Client: An exposed methionine sits among the strands of this site on a DUF6916 domain-containing protein from Alphaproteobacteria.

The target is: MAEMSEIDRLTSEHFEARRNGPVTLEAGGETMALTIAEINAMGTSSREGGAFSVVFRGPREPVVEQAIHRLTFGADERADIFLVPLGPDGDGMLYEAVFT

The starting nanobody, numbered sequentially rather than by an antibody scheme, is: QVQLVESGGGMVQPGGSLRLSCAASGFTFSNFHMSWVRRAPGKGPEWVSYIFMDGSNTLYADSVKGRFTISRDNAKNTLYLQMNSLKPEDTALYYCARGASLRPRRGYWGQGTQVTVSS

The predicted pose of the binder on its target:
């Protein structure tokens, strides 16, 4: 059974540890591969370990809408993450998640 | 065409204040979180501040917290940075950016406005 990570407890180190592993996004019954392109520290906050952002890179199409999406890291670690499409980057598409 | 145009930079003495503006066009401004990013001479980009798309939350780098205030006016498609108690280490080219990415990309960052703090 896949474990759901609570978004309020994720840290930038959580994503750094998974930077080179597979990331998949579920969209409308289909999956798509993402990679972690950036992890940016955003100062101290009430979140343990500080606020941060993660920029994901996926295929140029299809473009996933701004919403909460289920992402799987590695084999079975899942989190529901609010993603904002940022726009194209070469032959890919960037999405941002912010953890405050 | 996405455009971000920064203004309000200039030369100021230590302890002074400046207010930066960023005019946005070519996209639905209220659908994006926005950042100020700066690049000091000889250094890579440094995130300065971040504001949620509806203005509900703001974040600051520890080095500027308490001195800088980010704000936005979604009716005017404008992002602001009020900079008080400026220090020489705040000298940099300041960019308005869509999202929190520290990689300059065409259409995601403006051209920048220079802030110089020296006596």
């Amino acid at each position: 059974m896949a474990e759901m990570s609570e978004i309020d407890r994720l840290t930038s180190e959580h994503f750094e540890a998974r930077r080179n592993g597979p990331v998949t996004l579920e969209a409308g019954g289909e999956t798509m591969a993402l990679t972690i392109a950036e992890i940016n520290a955003m100062g101290t906050s009430s979140r343990e370990g500080g606020a941060f952002s993660v920029v994901f890179r996926g295929p140029r199409e299809p473009v996933v809408e701004q919403a909460i999406h289920r992402l799987t890291f590695g084999a079975d670690e899942r989190a529901d993450i609010f993603l904002v499409p940022l726009g194209p980057d070469g032959d890919g598409m960037l999405y941002e998640a912010v953890f405050t | 065409q996405v455009q971000l145009v920064e203004s309000g930079g200039g030369m100021v003495q230590p302890g002074g204040s400046l207010r930066l503006s960023c005019a946005a066009s070519g996209f639905t401004f209220s659908n994006f979180h926005m950042s100020w990013v700066r690049r000091a001479p000889g250094k890579g980009p440094e995130w300065v501040s971040y504001i949620f798309m509806d203005g509900s939350n703001t974040l600051y780098a520890d080095s500027v917290k308490g001195r800088f205030t980010i704000s936005r006016d979604n009716a005017k498609n404008t992002l602001y940075l009020q900079m008080n108690s400026l220090k020489p280490e705040d000298t940099a080219l300041y960019y308005c950016a869509r999202g929190a990415s520290l990689r300059p990309r065409r259409g995601y960052w403006g051209q920048g406005t220079q802030v110089t703090v020296s006596s």

Consultant: That is target M42, surrounded by binder W47, Y50, L59 and A100. All structures and binding effects here are computed estimates that await experimental confirmation.

Client: What does Y50R in CDR2 do?

Consultant: Computed binding goes down sharply. The tyrosine lies against target M42, E96 and V98 and hydrogen-bonds to E96. Arginine could in principle pair with that glutamate, but no reliable binding mode emerges, suggesting that the ring matters.

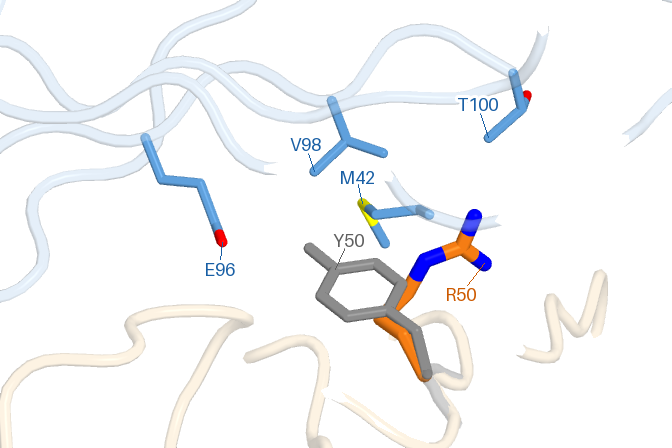
Y50R overlaid on the earlier pose, with the old side chain gray, the new one orange, and target M42, E96, V98 and T100 blue. Each close-up shows one of several predicted models, with close polar atoms joined by dashes; only those that persist from model to model count as bonds in the text.

Client: And R98M+G99R+R105L in CDR3?

Consultant: The predicted effect is strongly negative, with no convincing complex. Binder R98 originally hydrogen-bonds to the backbone of target L86, while R105 forms salt bridges with target E38 and D89. Leucine cannot make those bridges, and replacing the small G99 may crowd the loop.

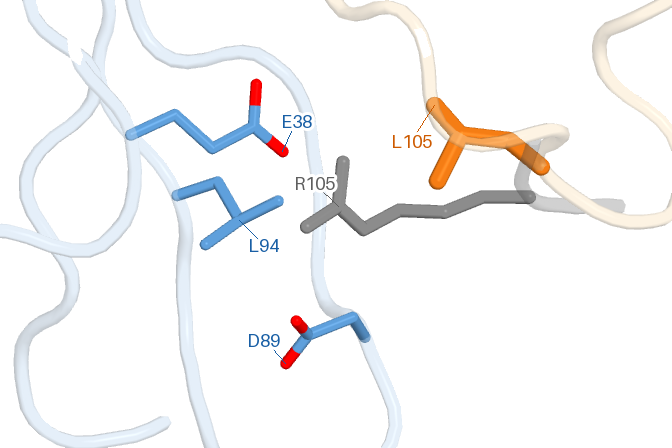
R105L beside target E38, D89 and L94.

Client: What about F32A+F52E?

Consultant: Computed binding is about level, so the start remains the working design. In CDR1, A32 gives up the phenylalanine's contact with target L86. In CDR2, E52 only grazes target T100, where F52 covered V98 and T100. Binder Y50 also loses its hydrogen bond. The contacts don't explain why these losses cost so little.

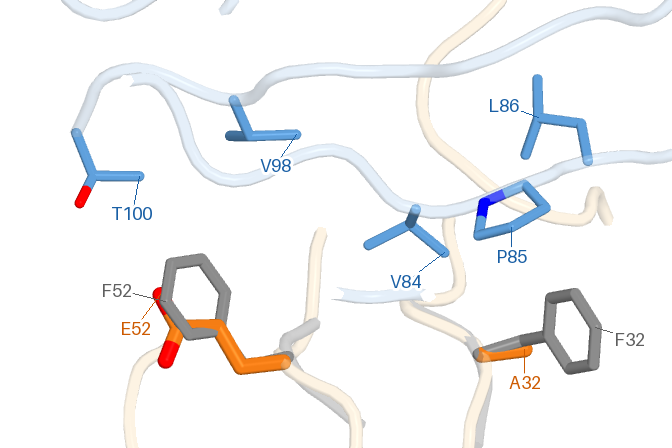
F32A and F52E with target V84, L86, V98 and T100.

Client: How does L59T+A100Y fare?

Consultant: It underperforms badly in silico and has no dependable placement. Binder L59 touches target M42, A51 and T100, and threonine offers less nonpolar surface. Binder A100 sits close enough for its backbone to bond to target N40 and E96, so tyrosine may be too bulky. Either change could be responsible.

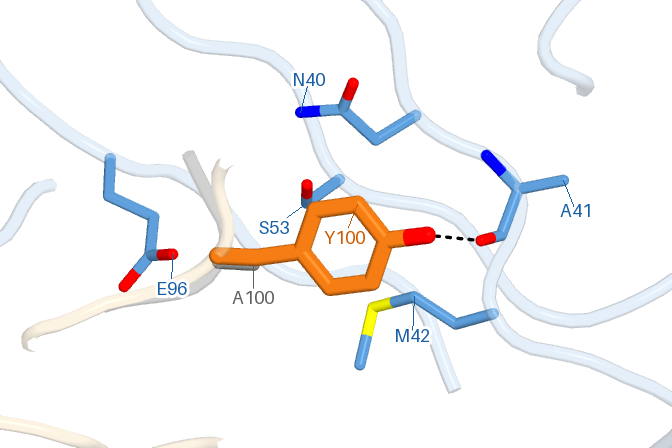
A100Y near target N40, M42 and E96.

Client: And R98F+A100L?

Consultant: The modelled interface improves, and this becomes the working design. L100 keeps the alanine's backbone hydrogen bonds and now rests against target N40 as well as M42. F98 loses the arginine's bond to the backbone of target L86, but binder R105 picks one up. Fuller packing by leucine is a plausible cause, though the changes aren't separated.

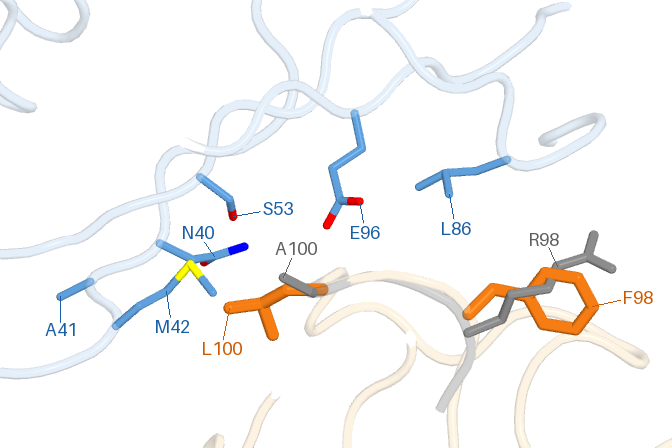
R98F and A100L with target N40, M42, L86 and E96.

Client: What comes of N31T+N57R+Y108L?

Consultant: This step is expected to enhance affinity, and all three changes carry forward. In CDR2, R57 hydrogen-bonds to target T100, which N57 only brushed in the working design. In CDR3, L108 keeps the tyrosine's contact with target L86 but not with G87 or P88, while binder R105 regains salt bridges to target E38 and D89. Binder position 31 stays peripheral. The polar gains may outweigh the lost packing.

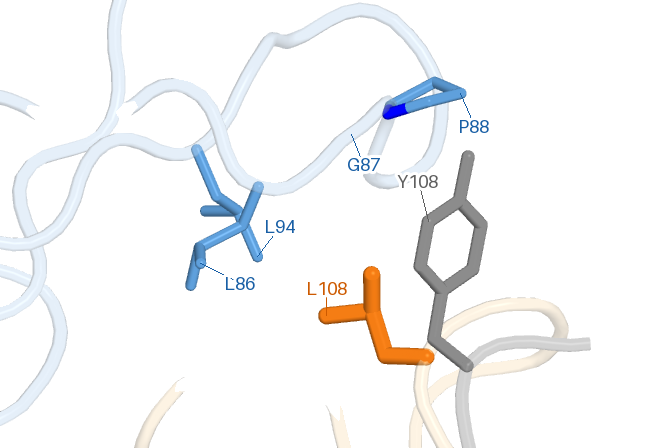
Y108L beside target L86, G87 and P88.

Client: What does H33Y in CDR1 do?

Consultant: Computed binding drops steeply. The histidine lies just at the edge of target V84, E96 and V98, and with tyrosine the nanobody finds no clear fit. Perhaps the larger ring has no room.

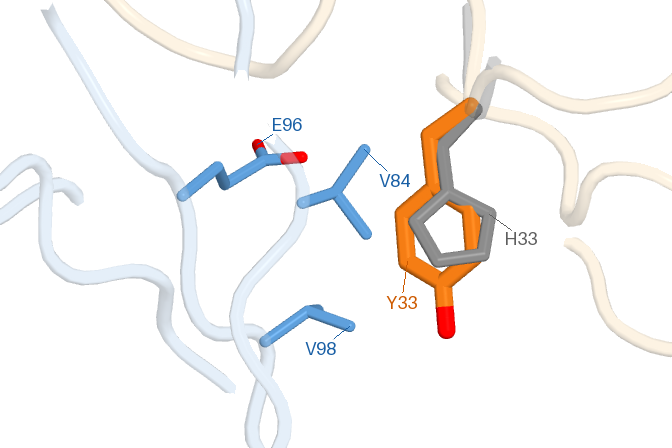
H33Y overlaid on the earlier pose, near target V84, E96 and V98.

Client: And F32M+R103W?

Consultant: The modelled interface deteriorates severely, leaving no trustworthy arrangement. Binder F32 rests on target L86, and R103 in CDR3 lies against target E38. Since losing F32 is tolerated in an earlier combination, suspicion leans toward exchanging a positive charge for a bulky ring beside the glutamate.

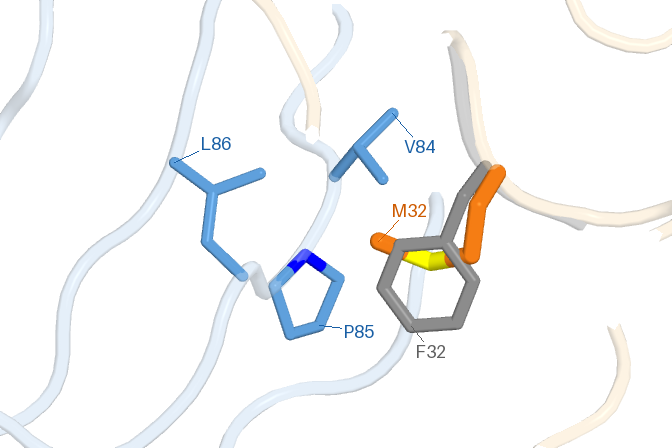
F32M overlaid on the earlier pose, near target V84, P85 and L86.

Client: How about F52N+M53L+L102N?

Consultant: The predicted effect is heavily negative, and the binding mode becomes uncertain. Binder F52 covers target V98 and T100, L102 leans on target N40, and M53 only skims target Q66 and V84. The asparagines remove nonpolar surface, but no single change can be blamed.

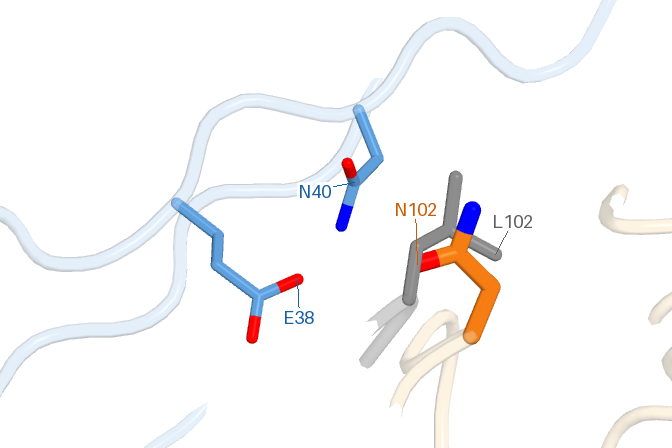
L102N overlaid on the earlier pose, near target E38 and N40.

Client: And R57W+L108Q?

Consultant: That pair is expected to reduce affinity greatly, and no credible complex forms. A rigid ring replaces the arginine that bonds to target T100, and a polar amide replaces the leucine against target L86. Either could be a mismatch.

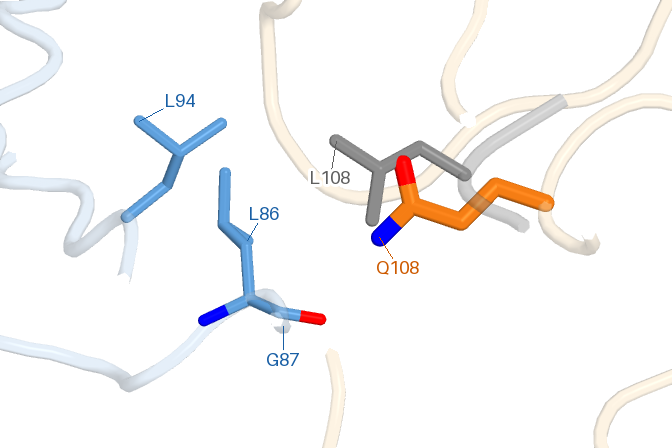
L108Q overlaid on the earlier pose, near target L86, G87 and L94.

Client: What happens with L102D+L108D?

Consultant: Computed binding falls a long way, with no settled pose. These leucines contact target N40 and L86, and the backbone of L102 bonds to target E38. Aspartates bring negative charge toward a surface already bearing E38, D89 and E96, so repulsion is a reasonable inference.

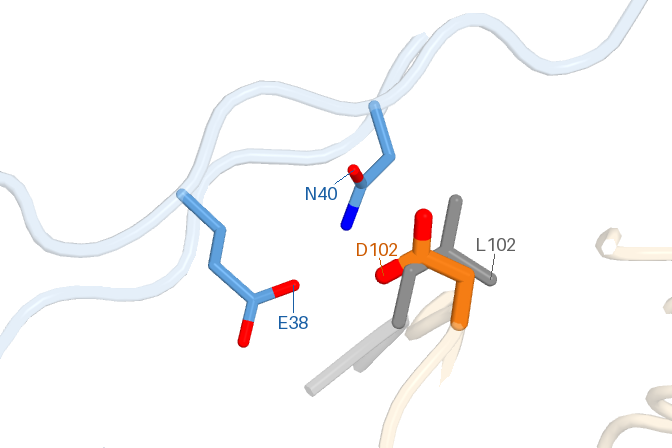
L102D overlaid on the earlier pose, near target E38 and N40.

Client: And G99Y+L100K+L102N?

Consultant: In silico it underperforms by a wide margin and cannot be placed reliably. Lysine puts a charge where L100 meets target N40 and M42, tyrosine adds bulk at a glycine, and asparagine replaces the other leucine against N40. Any of these might unseat CDR3.

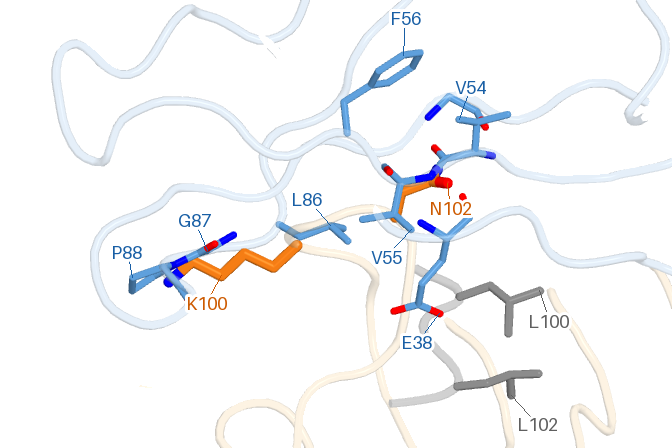
L100K and L102N with target E38, V55 and L86.

Client: What about T31N+F98R+L100A?

Consultant: The predicted effect is negative, so these reversions are dropped. R98 recovers its bond to the backbone of target L86, and N31 stays marginal. A100 bonds through its backbone to target N40 and E96 but loses the leucine's packing against N40. This fits the idea that the packing is worth more than the recovered bonds, without isolating it.

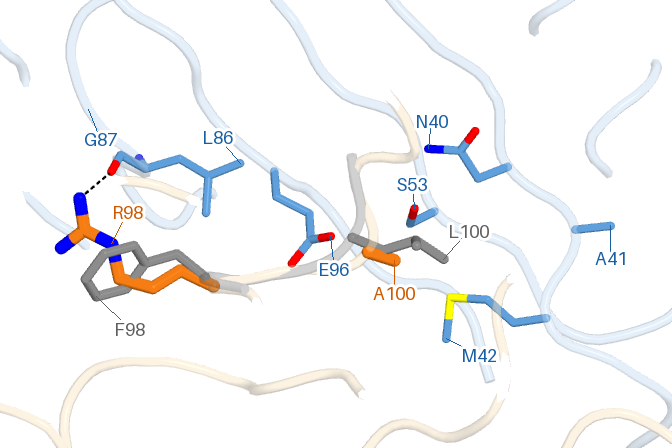
F98R and L100A with target N40, M42, L86 and E96.

Client: What does S101L in CDR3 do?

Consultant: It outperforms the working design in silico and is kept. Serine hydrogen-bonds to target E38, whereas leucine reaches the nonpolar target residues V55 and L86. E38 gains a bond from the backbone of binder R103, and binder L108 shifts from target L86 to G87. This single change earns the credit, probably by covering a hydrophobic patch while E38 stays satisfied.

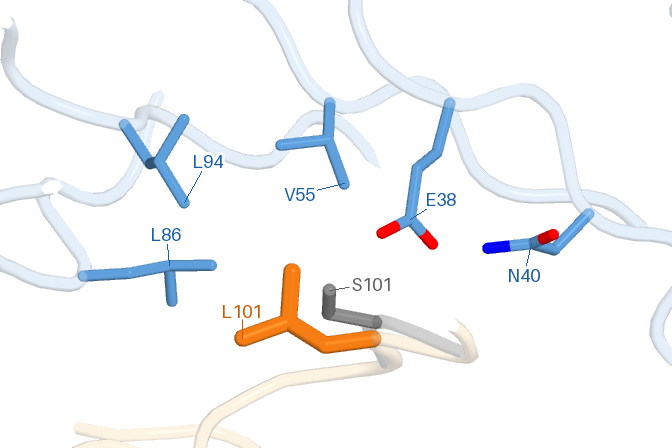
S101L among target E38, V55 and L86.

Client: And L100A+L101G?

Consultant: The modelled interface deteriorates markedly. A100 still touches target M42 but no longer packs against N40, and G101 leaves target V55 and L86. The backbone bonds from binder L102 and R103 to target E38 disappear, as does the salt bridge from R105 to target D89. Together, the leucines seem to brace the loop.

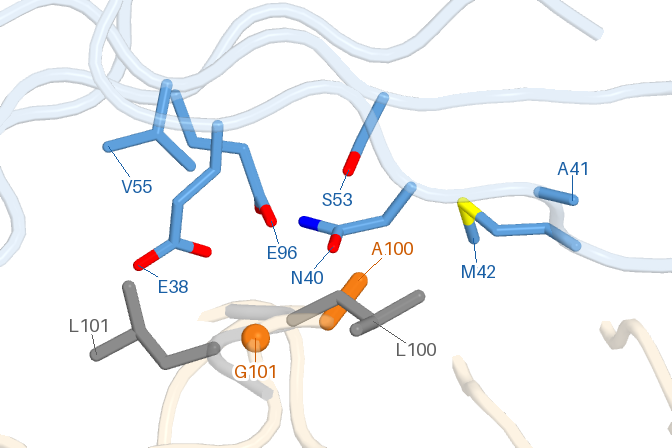
L100A and L101G with target E38, N40, M42 and V55.

Client: How does Y50L fare?

Consultant: Computed binding plunges, with no well-defined complex. Leucine is hydrophobic but lacks the flat ring that meets target M42 and V98 and the hydroxyl that bonds to E96. With arginine also disfavored, the position appears to need tyrosine's combination of features.

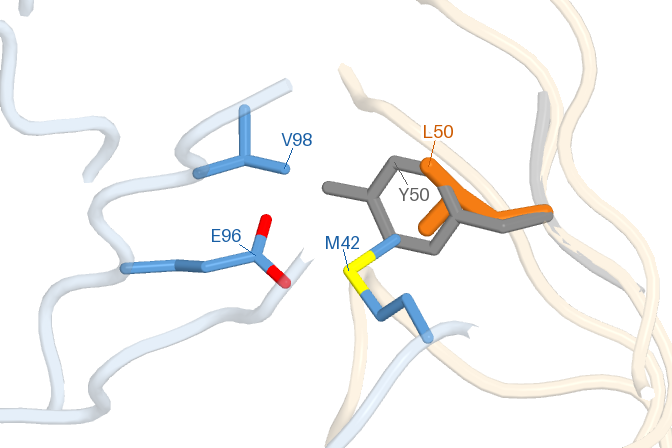
Y50L overlaid on the earlier pose, near target M42, E96 and V98.

Client: And F52H?

Consultant: It is expected to reduce affinity substantially, and the nanobody's position becomes unclear. Histidine replaces the phenyl ring against target V98 and T100. Added polarity alone is a poor explanation, because glutamate is tolerated here alongside F32A. The contacts leave this unresolved.

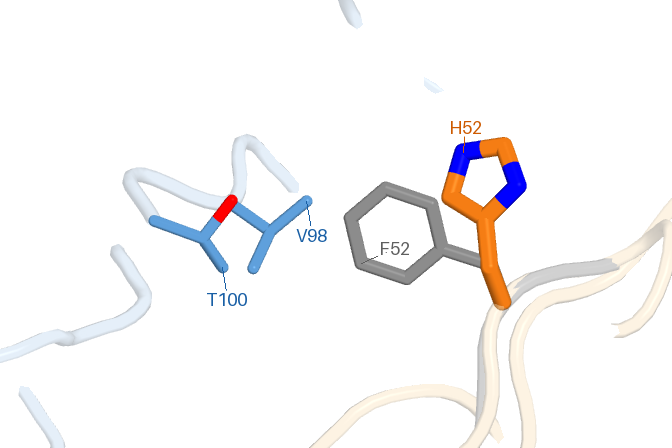
F52H overlaid on the earlier pose, near target V98 and T100.

Client: Which design comes out best overall?

Consultant: The one carrying N31T+N57R+R98F+A100L+S101L+Y108L. Its predicted binding is far better than the start's, with moderate confidence in the modelled interface.

Its sequence is: QVQLVESGGGMVQPGGSLRLSCAASGFTFSTFHMSWVRRAPGKGPEWVSYIFMDGSRTLYADSVKGRFTISRDNAKNTLYLQMNSLKPEDTALYYCAFGLLLRPRRGLWGQGTQVTVSS

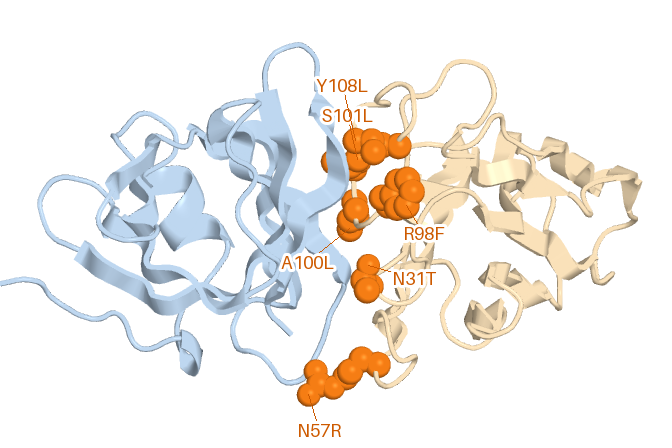
The final complex, with the target pale blue, the binder pale orange and side chains that differ from the start as orange spheres.

Client: So what does this target want from a binder?

Consultant: The predictions favor enclosing target M42 with binder W47, Y50, L59 and L100, with the tyrosine also bonding to target E96. In CDR3 they favor leucines at 100 to 102, covering target N40, V55 and L86 while the loop's backbone bonds to target E38 and E96. L101 has the clearest individual support. Around that core, the preferred design pairs binder R105 with target E38 and D89, binder R57 with target T100, and binder D62 and K65 with target T44.

They also favor keeping binder H33 over tyrosine and F52 over histidine. From combined changes, and so less certainly, they argue against acidic residues at binder 102 and 108, large replacements for G99, and shrinking the CDR3 leucines or making them polar.